The target was 8-oxo-dGTP diphosphatase from Eubacteriales.

Target sequence: MSRSEKVILTVLCMVYEDDQILLQDRVKGDWQGLTFPGGHVEKKESFVKAVIREVYEETGLTIYHPRICGIKQFQTKEEERFVIVLFKANQFSGVLTSSEEGEMQWVNRKDLSQLHLAEDFMELLQIFDSEDLNEFYYKEETMDCEICIY

Starting minibinder sequence: QPPPPRTETQVYAAMFRAIEEWREEVGSRSGNPSIKLRKRVDPDDPDDVPPRAEFHDPDGNTLELKYNKDGRLLERREERR

Predicted starting complex, target first:
């Protein structure tokens, strides 16, 4: 038996300046919400280059010195390991643009509770904001939806 | 009329604020902390489990929070090493 497993590798980035966070307001699909820019890591691509590329593609901004702050991961029902490498960056350049997938907008942290946020947003924010929380893990051993943050 | 129930975002914001305040109070700044959450999956299902959180650190400091279906805190339990 192989010691490998099928993996879906993705990145997300909290691009921020002071209390402002850059979020995407998706305009398609059911039960969307404000979410962080990001996407798939391509074959043979480094994670750092992937996050820089994805942020540029979705926002028009070039980020500098992105830092890994954690991982979200879980097993899918298809027995694949879904991995989201979480980055943050507070240095960037360029002109913010929106895409056909949704508007990009700067959101003040104080306004988050008034907005329609993507599922698990507040949990991810704890990892982005912490020096000692590293992982968002879905535990699906029971019928309950249990989240572990380590 | 009674006030509307808290939104999921409001509950989680309050929950994480309480955890951070507890960590500052007991000086929990290092080691391998653990937070376990149980989410409300379907707010329209009367049998759905109410939101709750458990914080633990390696020193034995713990905080447990339990909320009702309106998103208000029902129970807070603390343990210090």
């Amino acid at each position: 038996m192989s010691r490998s497993e099928k993996v879906i590798l993705t990145v997300l980035c909290m691009v921020y300046e002071d209390d402002q966070i850059l979020l995407q307001d998706r305009v398609k699909g059911d039960w969307q919400g404000l979410t962080f820019p990001g996407g798939h890591v391509e074959k043979k691509e480094s994670f750092v280059k992937a996050v820089i590329r994805e942020v540029y593609e979705e926002t028009g901004l070039t980020i500098y010195h992105p830092r890994i702050c954690g991982i979200k991961q879980f097993q899918t029902k298809e027995e694949e390991r879904f991995v989201i490498v979480l980055f943050k960056a507070n240095q960037f350049s360029g002109v913010l643009t929106s895409s056909e997938e949704g508007e990009m907008q700067w959101v003040n942290r104080k306004d988050l509770s008034q907005l329609h946020l993507a599922e698990d947003f507040m949990e991810l924010l704890q990892i982005f904001d912490s020096e000692d929380l590293n992982e968002f893990y879905y535990k699906e051993e029971t019928m309950d939806c249990e989240i572990c943050i380590y | 009329q009674p006030p509307p129930p808290r939104t999921e975002t409001q509950v989680y914001a309050a929950m994480f604020r309480a955890i951070e305040e507890w960590r500052e109070e007991v000086g929990s700044r290092s080691g391998n902390p653990s937070i376990k959450l149980r989410k409300r999956v379907d707010p329209d299902d009367p049998d759905d489990v109410p939101p709750r959180a458990e914080f633990h650190d390696p020193d034995g400091n713990t905080l447990e929070l339990k909320y009702n279906k309106d998103g208000r805190l029902l129970e807070r339990r603390e343990e210090r090493r």

All structures and effects described here were computed, and none was confirmed experimentally.

## Variant 1: K36H and L37I

The sequence containing K36H and L37I was predicted to bind more tightly and became the working design. In the binder's first strand, Lys36 had only grazed the target, whereas His36 hydrogen-bonded to target Glu146 and rested against Cys148. Ile37 lost leucine's packing against target Glu123 and Ile147 but retained the backbone hydrogen bond to Ile147. The histidine contacts may explain the gain, although neither replacement was tested alone.

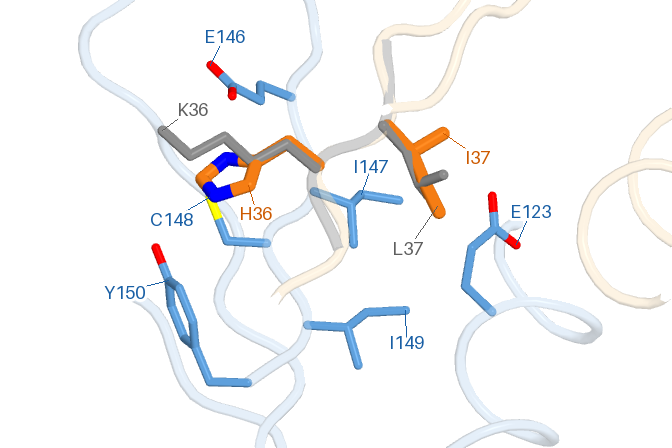
K36H and L37I near target Glu146, Ile147 and Cys148, with old side chains gray, new ones orange and target residues blue. In every panel, a dashed line is a polar contact in that particular model; the discussion ignores those that don't recur across predictions.

## Variant 2: F16L

With F16L, the binder was expected to bind less readily, so Phe16 stayed. From the first helix, its ring had lain against target Met122, Glu123, Gln126 and Ile149. The smaller leucine no longer reached Ile149, and binder Thr9 and Tyr12 lost contact with Met122, suggesting a poorer fit of the helix.

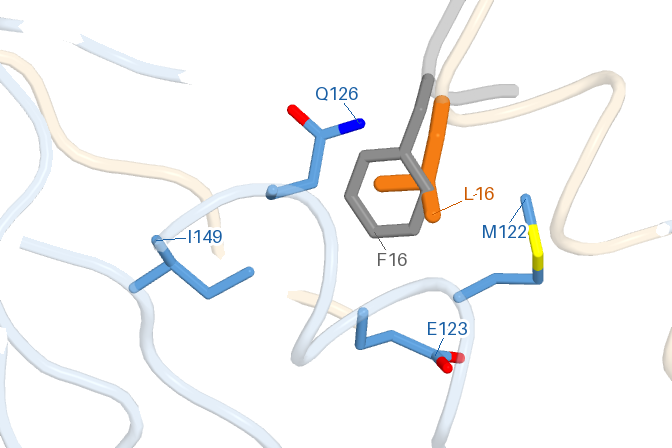
F16L beside target Met122, Glu123, Gln126 and Ile149.

## Variant 3: F16E and R23L

The binder bearing F16E and R23L was predicted to engage the target far less tightly than the working design. It could not be placed reliably, leaving its contacts unknown. Glutamate would bring negative charge to a partly hydrophobic patch beside target Glu123, and leucine could not maintain the salt bridge from binder Arg23 to target Asp132. Either could have contributed.

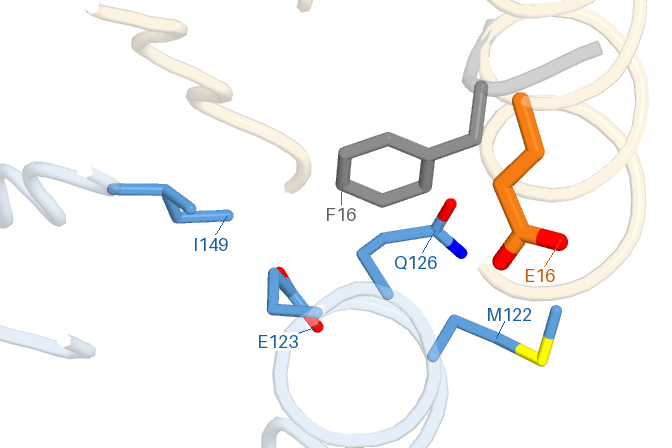
F16E superimposed on the earlier design's pose, near target Met122, Glu123 and Ile149.

## Variant 4: S34D and H36W

Relative to the working design, S34D with H36W was computed to bind far worse. Both strand positions still met the target: Asp34 lay against Tyr150, and Trp36 hydrogen-bonded to Glu146. Histidine's packing against target Cys148 disappeared, but the costs of added bulk and added charge could not be separated.

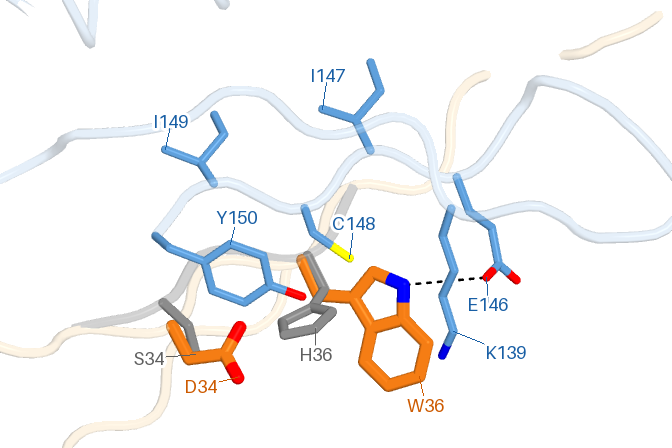
S34D and H36W alongside target Glu146, Cys148 and Tyr150.

## Variant 5: V26I

V26I appeared to have no effect on predicted binding and was not retained. Neither side chain made lasting contact with the target from this first-helix position, so the extra carbon presumably had little to offer.

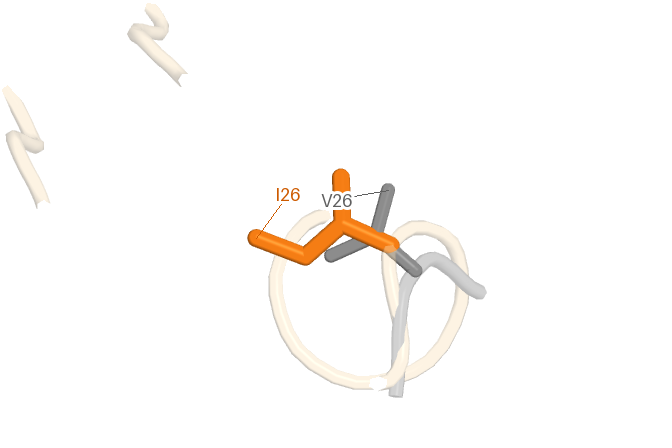
V26I, with no target residue near enough to draw.

## Variant 6: Y12V

The sequence containing Y12V was modelled as binding more tightly and became the working design. Valine preserved tyrosine's packing against target Met122 and Glu123. Elsewhere, binder His36 gained a hydrogen bond to target Tyr150 and binder Ile35 met Leu133, while other contacts lapsed, including the backbone bond from binder Lys39 to target Cys145. The smaller helix residue may have let the binder settle differently.

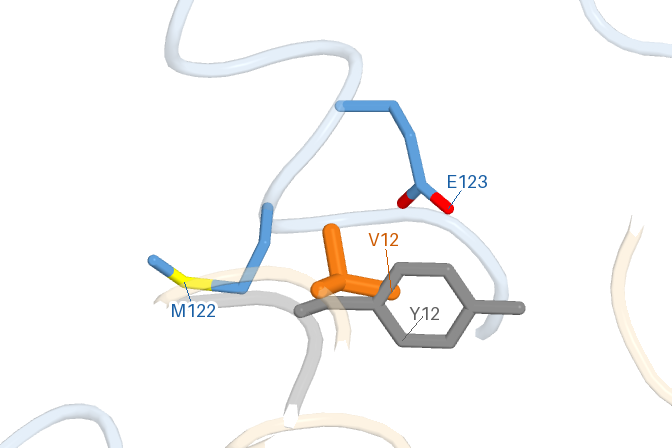
Y12V beside target Met122 and Glu123.

## Variant 7: P33I

With P33I, the binder was expected to bind far less readily. This loop position still touched target Leu133, but the helix contacts shifted: binder Phe16 exchanged target Glu123 for Ser130 and Leu133, and binder Val12 left Met122. Proline's rigidity may have helped to align helix and strand.

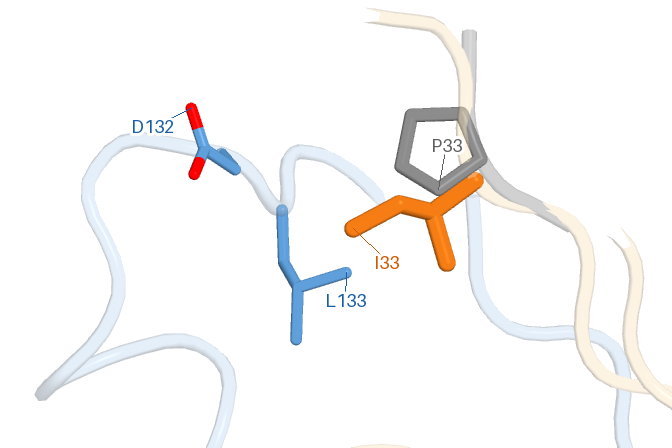
P33I near target Asp132 and Leu133.

## Variant 8: R77E

The binder bearing R77E was predicted to engage the target about as tightly as the working design, which was kept. Neither residue at this fourth-strand position held a target contact. A salt bridge arose between binder Arg40 and target Glu119 without evident benefit.

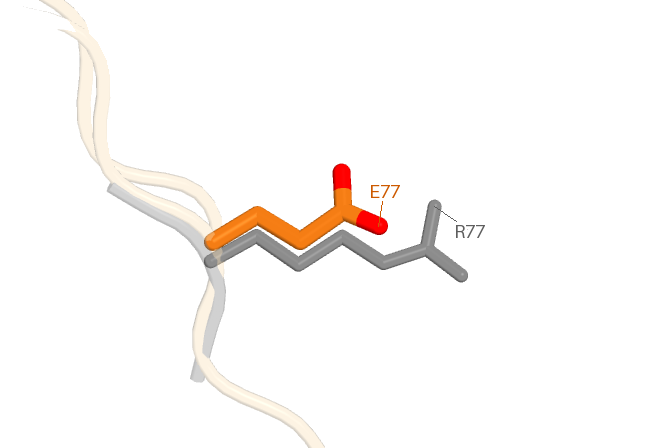
R77E, with no target residue within drawing range.

## Variant 9: T9N and D57S

Relative to the working design, T9N with D57S was computed to bind about the same and was set aside. Asparagine, another modest polar residue, reproduced threonine's helix contacts with target Ser113 and Met122. Position 57, in the binder's second strand, remained outside the interface.

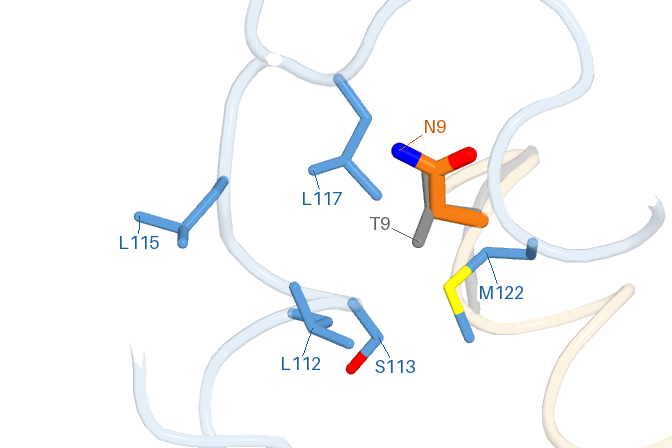
T9N near target Ser113, Leu117 and Met122.

## Variant 10: V12K

V12K appeared to leave predicted binding unchanged, and Val12 stayed. Lysine maintained the packing and added salt bridges to target Asp120 and Glu123. These may have been offset by the loss of the binder's Ile35 contact with target Leu133 and its His36 hydrogen bond to target Tyr150.

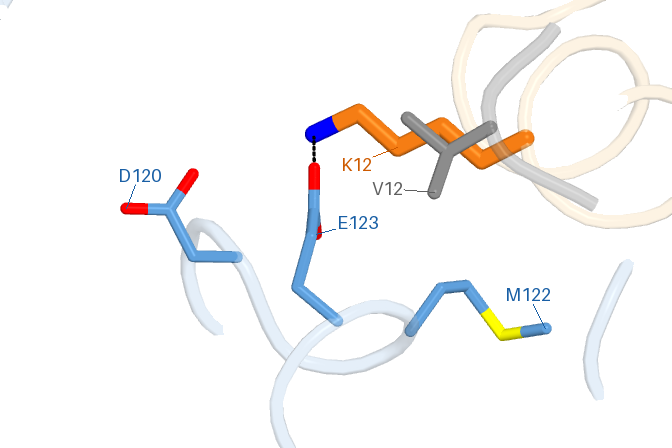
V12K beside target Asp120, Met122 and Glu123.

## Variant 11: K39E and V41Y

The sequence containing K39E and V41Y was predicted to bind far more loosely. In the binder's loop, Lys39 had formed salt bridges with target Asp120 and Glu123, whereas Glu39 faced like charges on both and on Glu119. Repulsion plausibly outweighed a restored backbone bond to target Cys145, although Tyr41 also lost valine's contact with target Asp144.

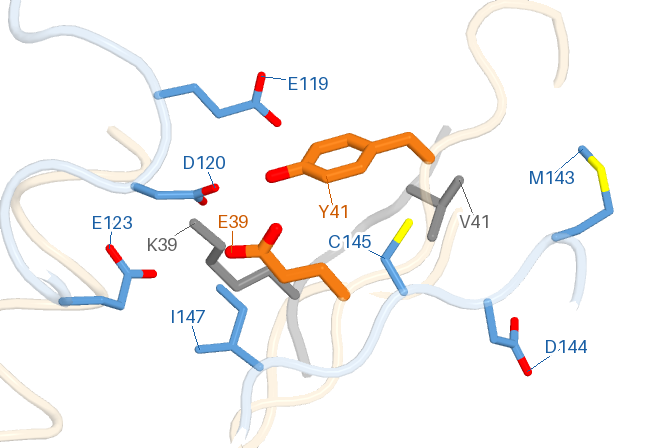
K39E and V41Y near target Glu119, Asp120, Glu123 and Asp144.

## Variant 12: A13L and V41E

With A13L and V41E, the binder was expected to bind much as before, and neither was kept. In the helix, Leu13 packed against target Met122, which alanine had scarcely reached, while Glu41 gave up the loop's contact with target Asp144. The effects may have been small or may have cancelled.

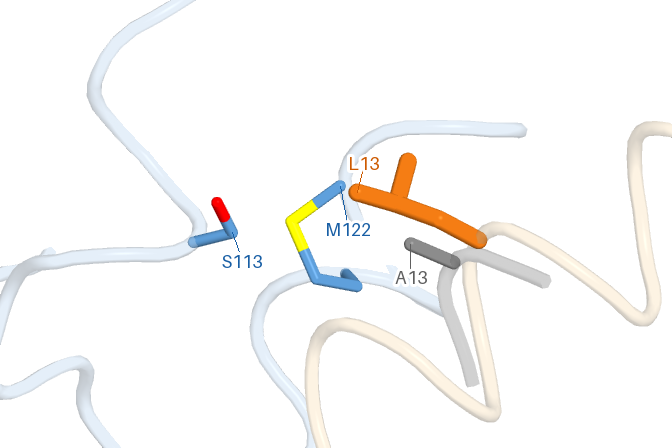
A13L near target Ser113 and Met122.

## Variant 13: A13G and F16Y

The binder bearing A13G and F16Y was modelled as engaging the target far less tightly than the working design. The contacts explained little: Tyr16 still met target Glu123, Gln126 and Ile149, and Gly13 lost only a marginal touch. Glycine may have destabilized the helix, or the tyrosine hydroxyl may have been poorly accommodated.

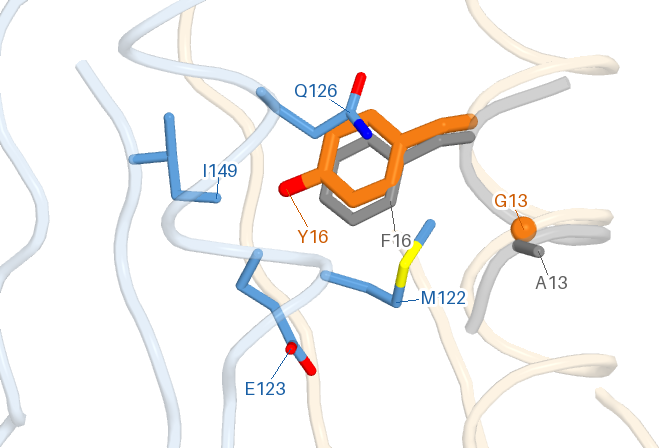
A13G and F16Y beside target Met122, Glu123, Gln126 and Ile149.

## Variant 14: I37V

Relative to the working design, I37V was computed to bind about equally well, and Ile37 remained. Both residues formed the backbone hydrogen bond to target Ile147, and both are beta-branched and suit a strand, which probably made them interchangeable.

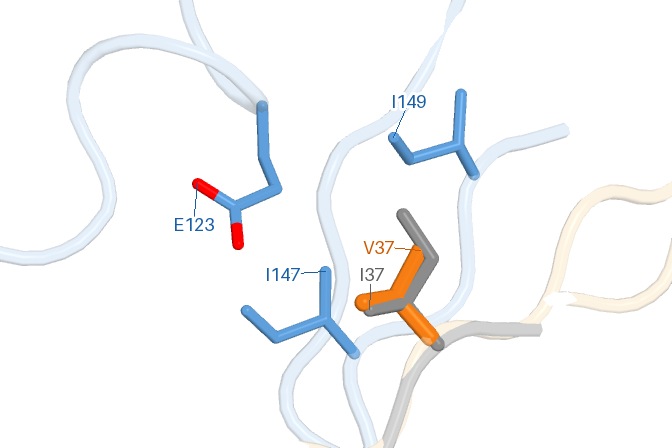
I37V near target Glu123, Ile147 and Ile149.

## Variant 15: F16L and I37K

F16L with I37K appeared to impair predicted binding severely. Binder Lys37 gained a salt bridge to target Glu123 but lost the backbone bond to Ile147, while binder Leu16 retained only target Gln126. F16L alone had cost less in an earlier design, suggesting that disturbed strand pairing added to the damage.

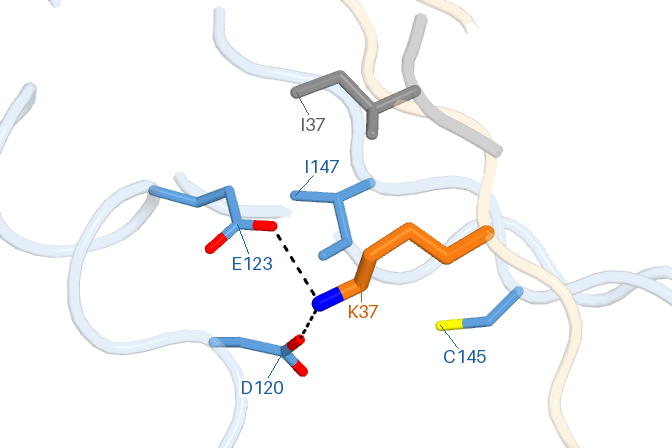
I37K near target Glu123 and Ile147, with the old binder superimposed on the new pose.

## Variant 16: T9S and S30D

The sequence containing T9S and S30D was predicted to bind with essentially unchanged tightness and was not adopted. Binder Ser9 only brushed target Leu117 and Met122, so threonine's packing seemed dispensable. Loop position 30 had no persistent target contact before or after.

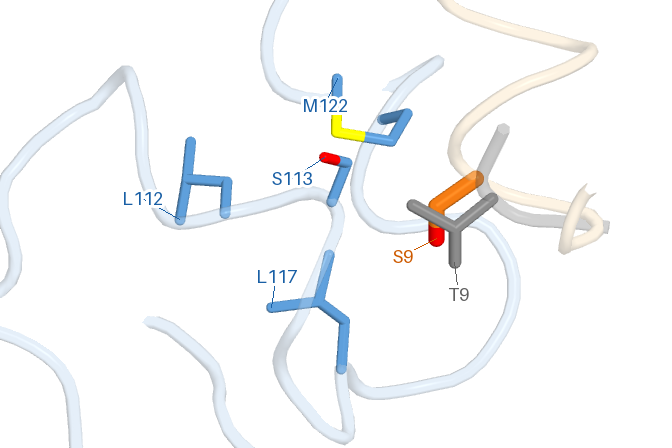
T9S near target Ser113, Leu117 and Met122.

## Variant 17: I37K and V41I

With I37K and V41I, the binder was expected to bind far less readily. No dependable arrangement of the complex emerged. Because V41I was conservative and both variants carrying Lys37 fared badly, a charge in the strand opposite target Ile147 was the likelier cause, though it was never isolated.

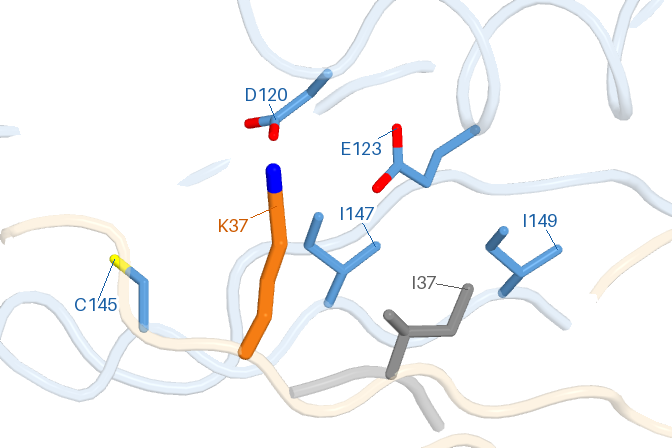
I37K superimposed on the earlier design's pose, near target Glu123, Cys145 and Ile147.

## Variant 18: R38K and D44P

The binder bearing R38K and D44P was predicted to engage the target more tightly than the working design, and both replacements were kept. In the strand, Lys38 preserved arginine's packing and salt bridge with target Asp144, while loop position 44 stayed off the interface. Binder Arg40 gained a salt bridge to target Glu119, but this had also appeared in neutral variants. Proline may have stiffened the loop, although the contacts did not establish a cause.

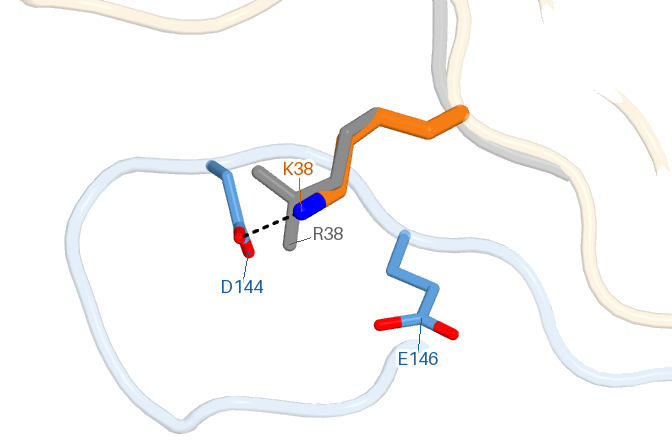
R38K beside target Asp144 and Glu146.

## What the predictions favored

The best design combined Y12V, K36H, L37I, R38K and D44P and was predicted to bind far better than the starting design.

Final sequence: QPPPPRTETQVVAAMFRAIEEWREEVGSRSGNPSIHIKKRVDPPDPDDVPPRAEFHDPDGNTLELKYNKDGRLLERREERR

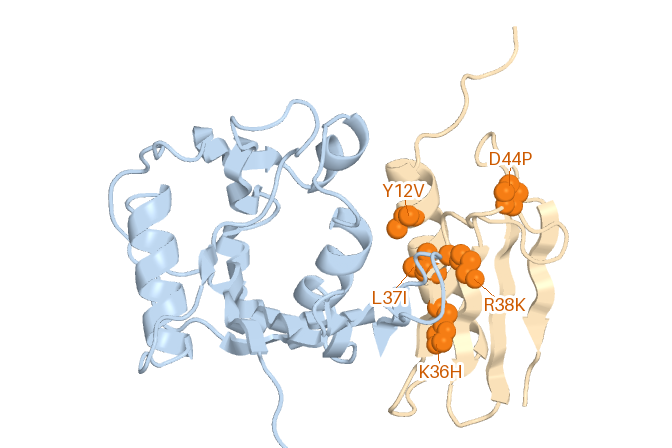
The final complex, with the target pale blue, the binder pale orange and side chains differing from the start as orange spheres.

The predictions favored a binder strand paired through the backbones of residues 35 and 37 with target Ile149 and Ile147. Isoleucine or valine suited position 37, and histidine at 36 reached target Glu146, Cys148 and Tyr150. Proline was preferred just before the strand, at 33. On the helix, the preference was for phenylalanine at 16 and for valine or lysine over tyrosine at 12, while position 9 tolerated small polar residues. Basic side chains complemented the target's acids: binder Arg23 met Asp132, Lys38 met Asp144, and Lys39 met Asp120 and Glu123.

The predictions disfavored replacing binder Phe16 or Pro33. Glycine at 13, leucine at 23, aspartate at 34, tryptophan at 36, lysine at 37 and glutamate at 39 also seemed best avoided, though each was tested only in paired replacements. Additional salt bridges did not reliably improve modelled binding, particularly when strand contacts were lost in exchange.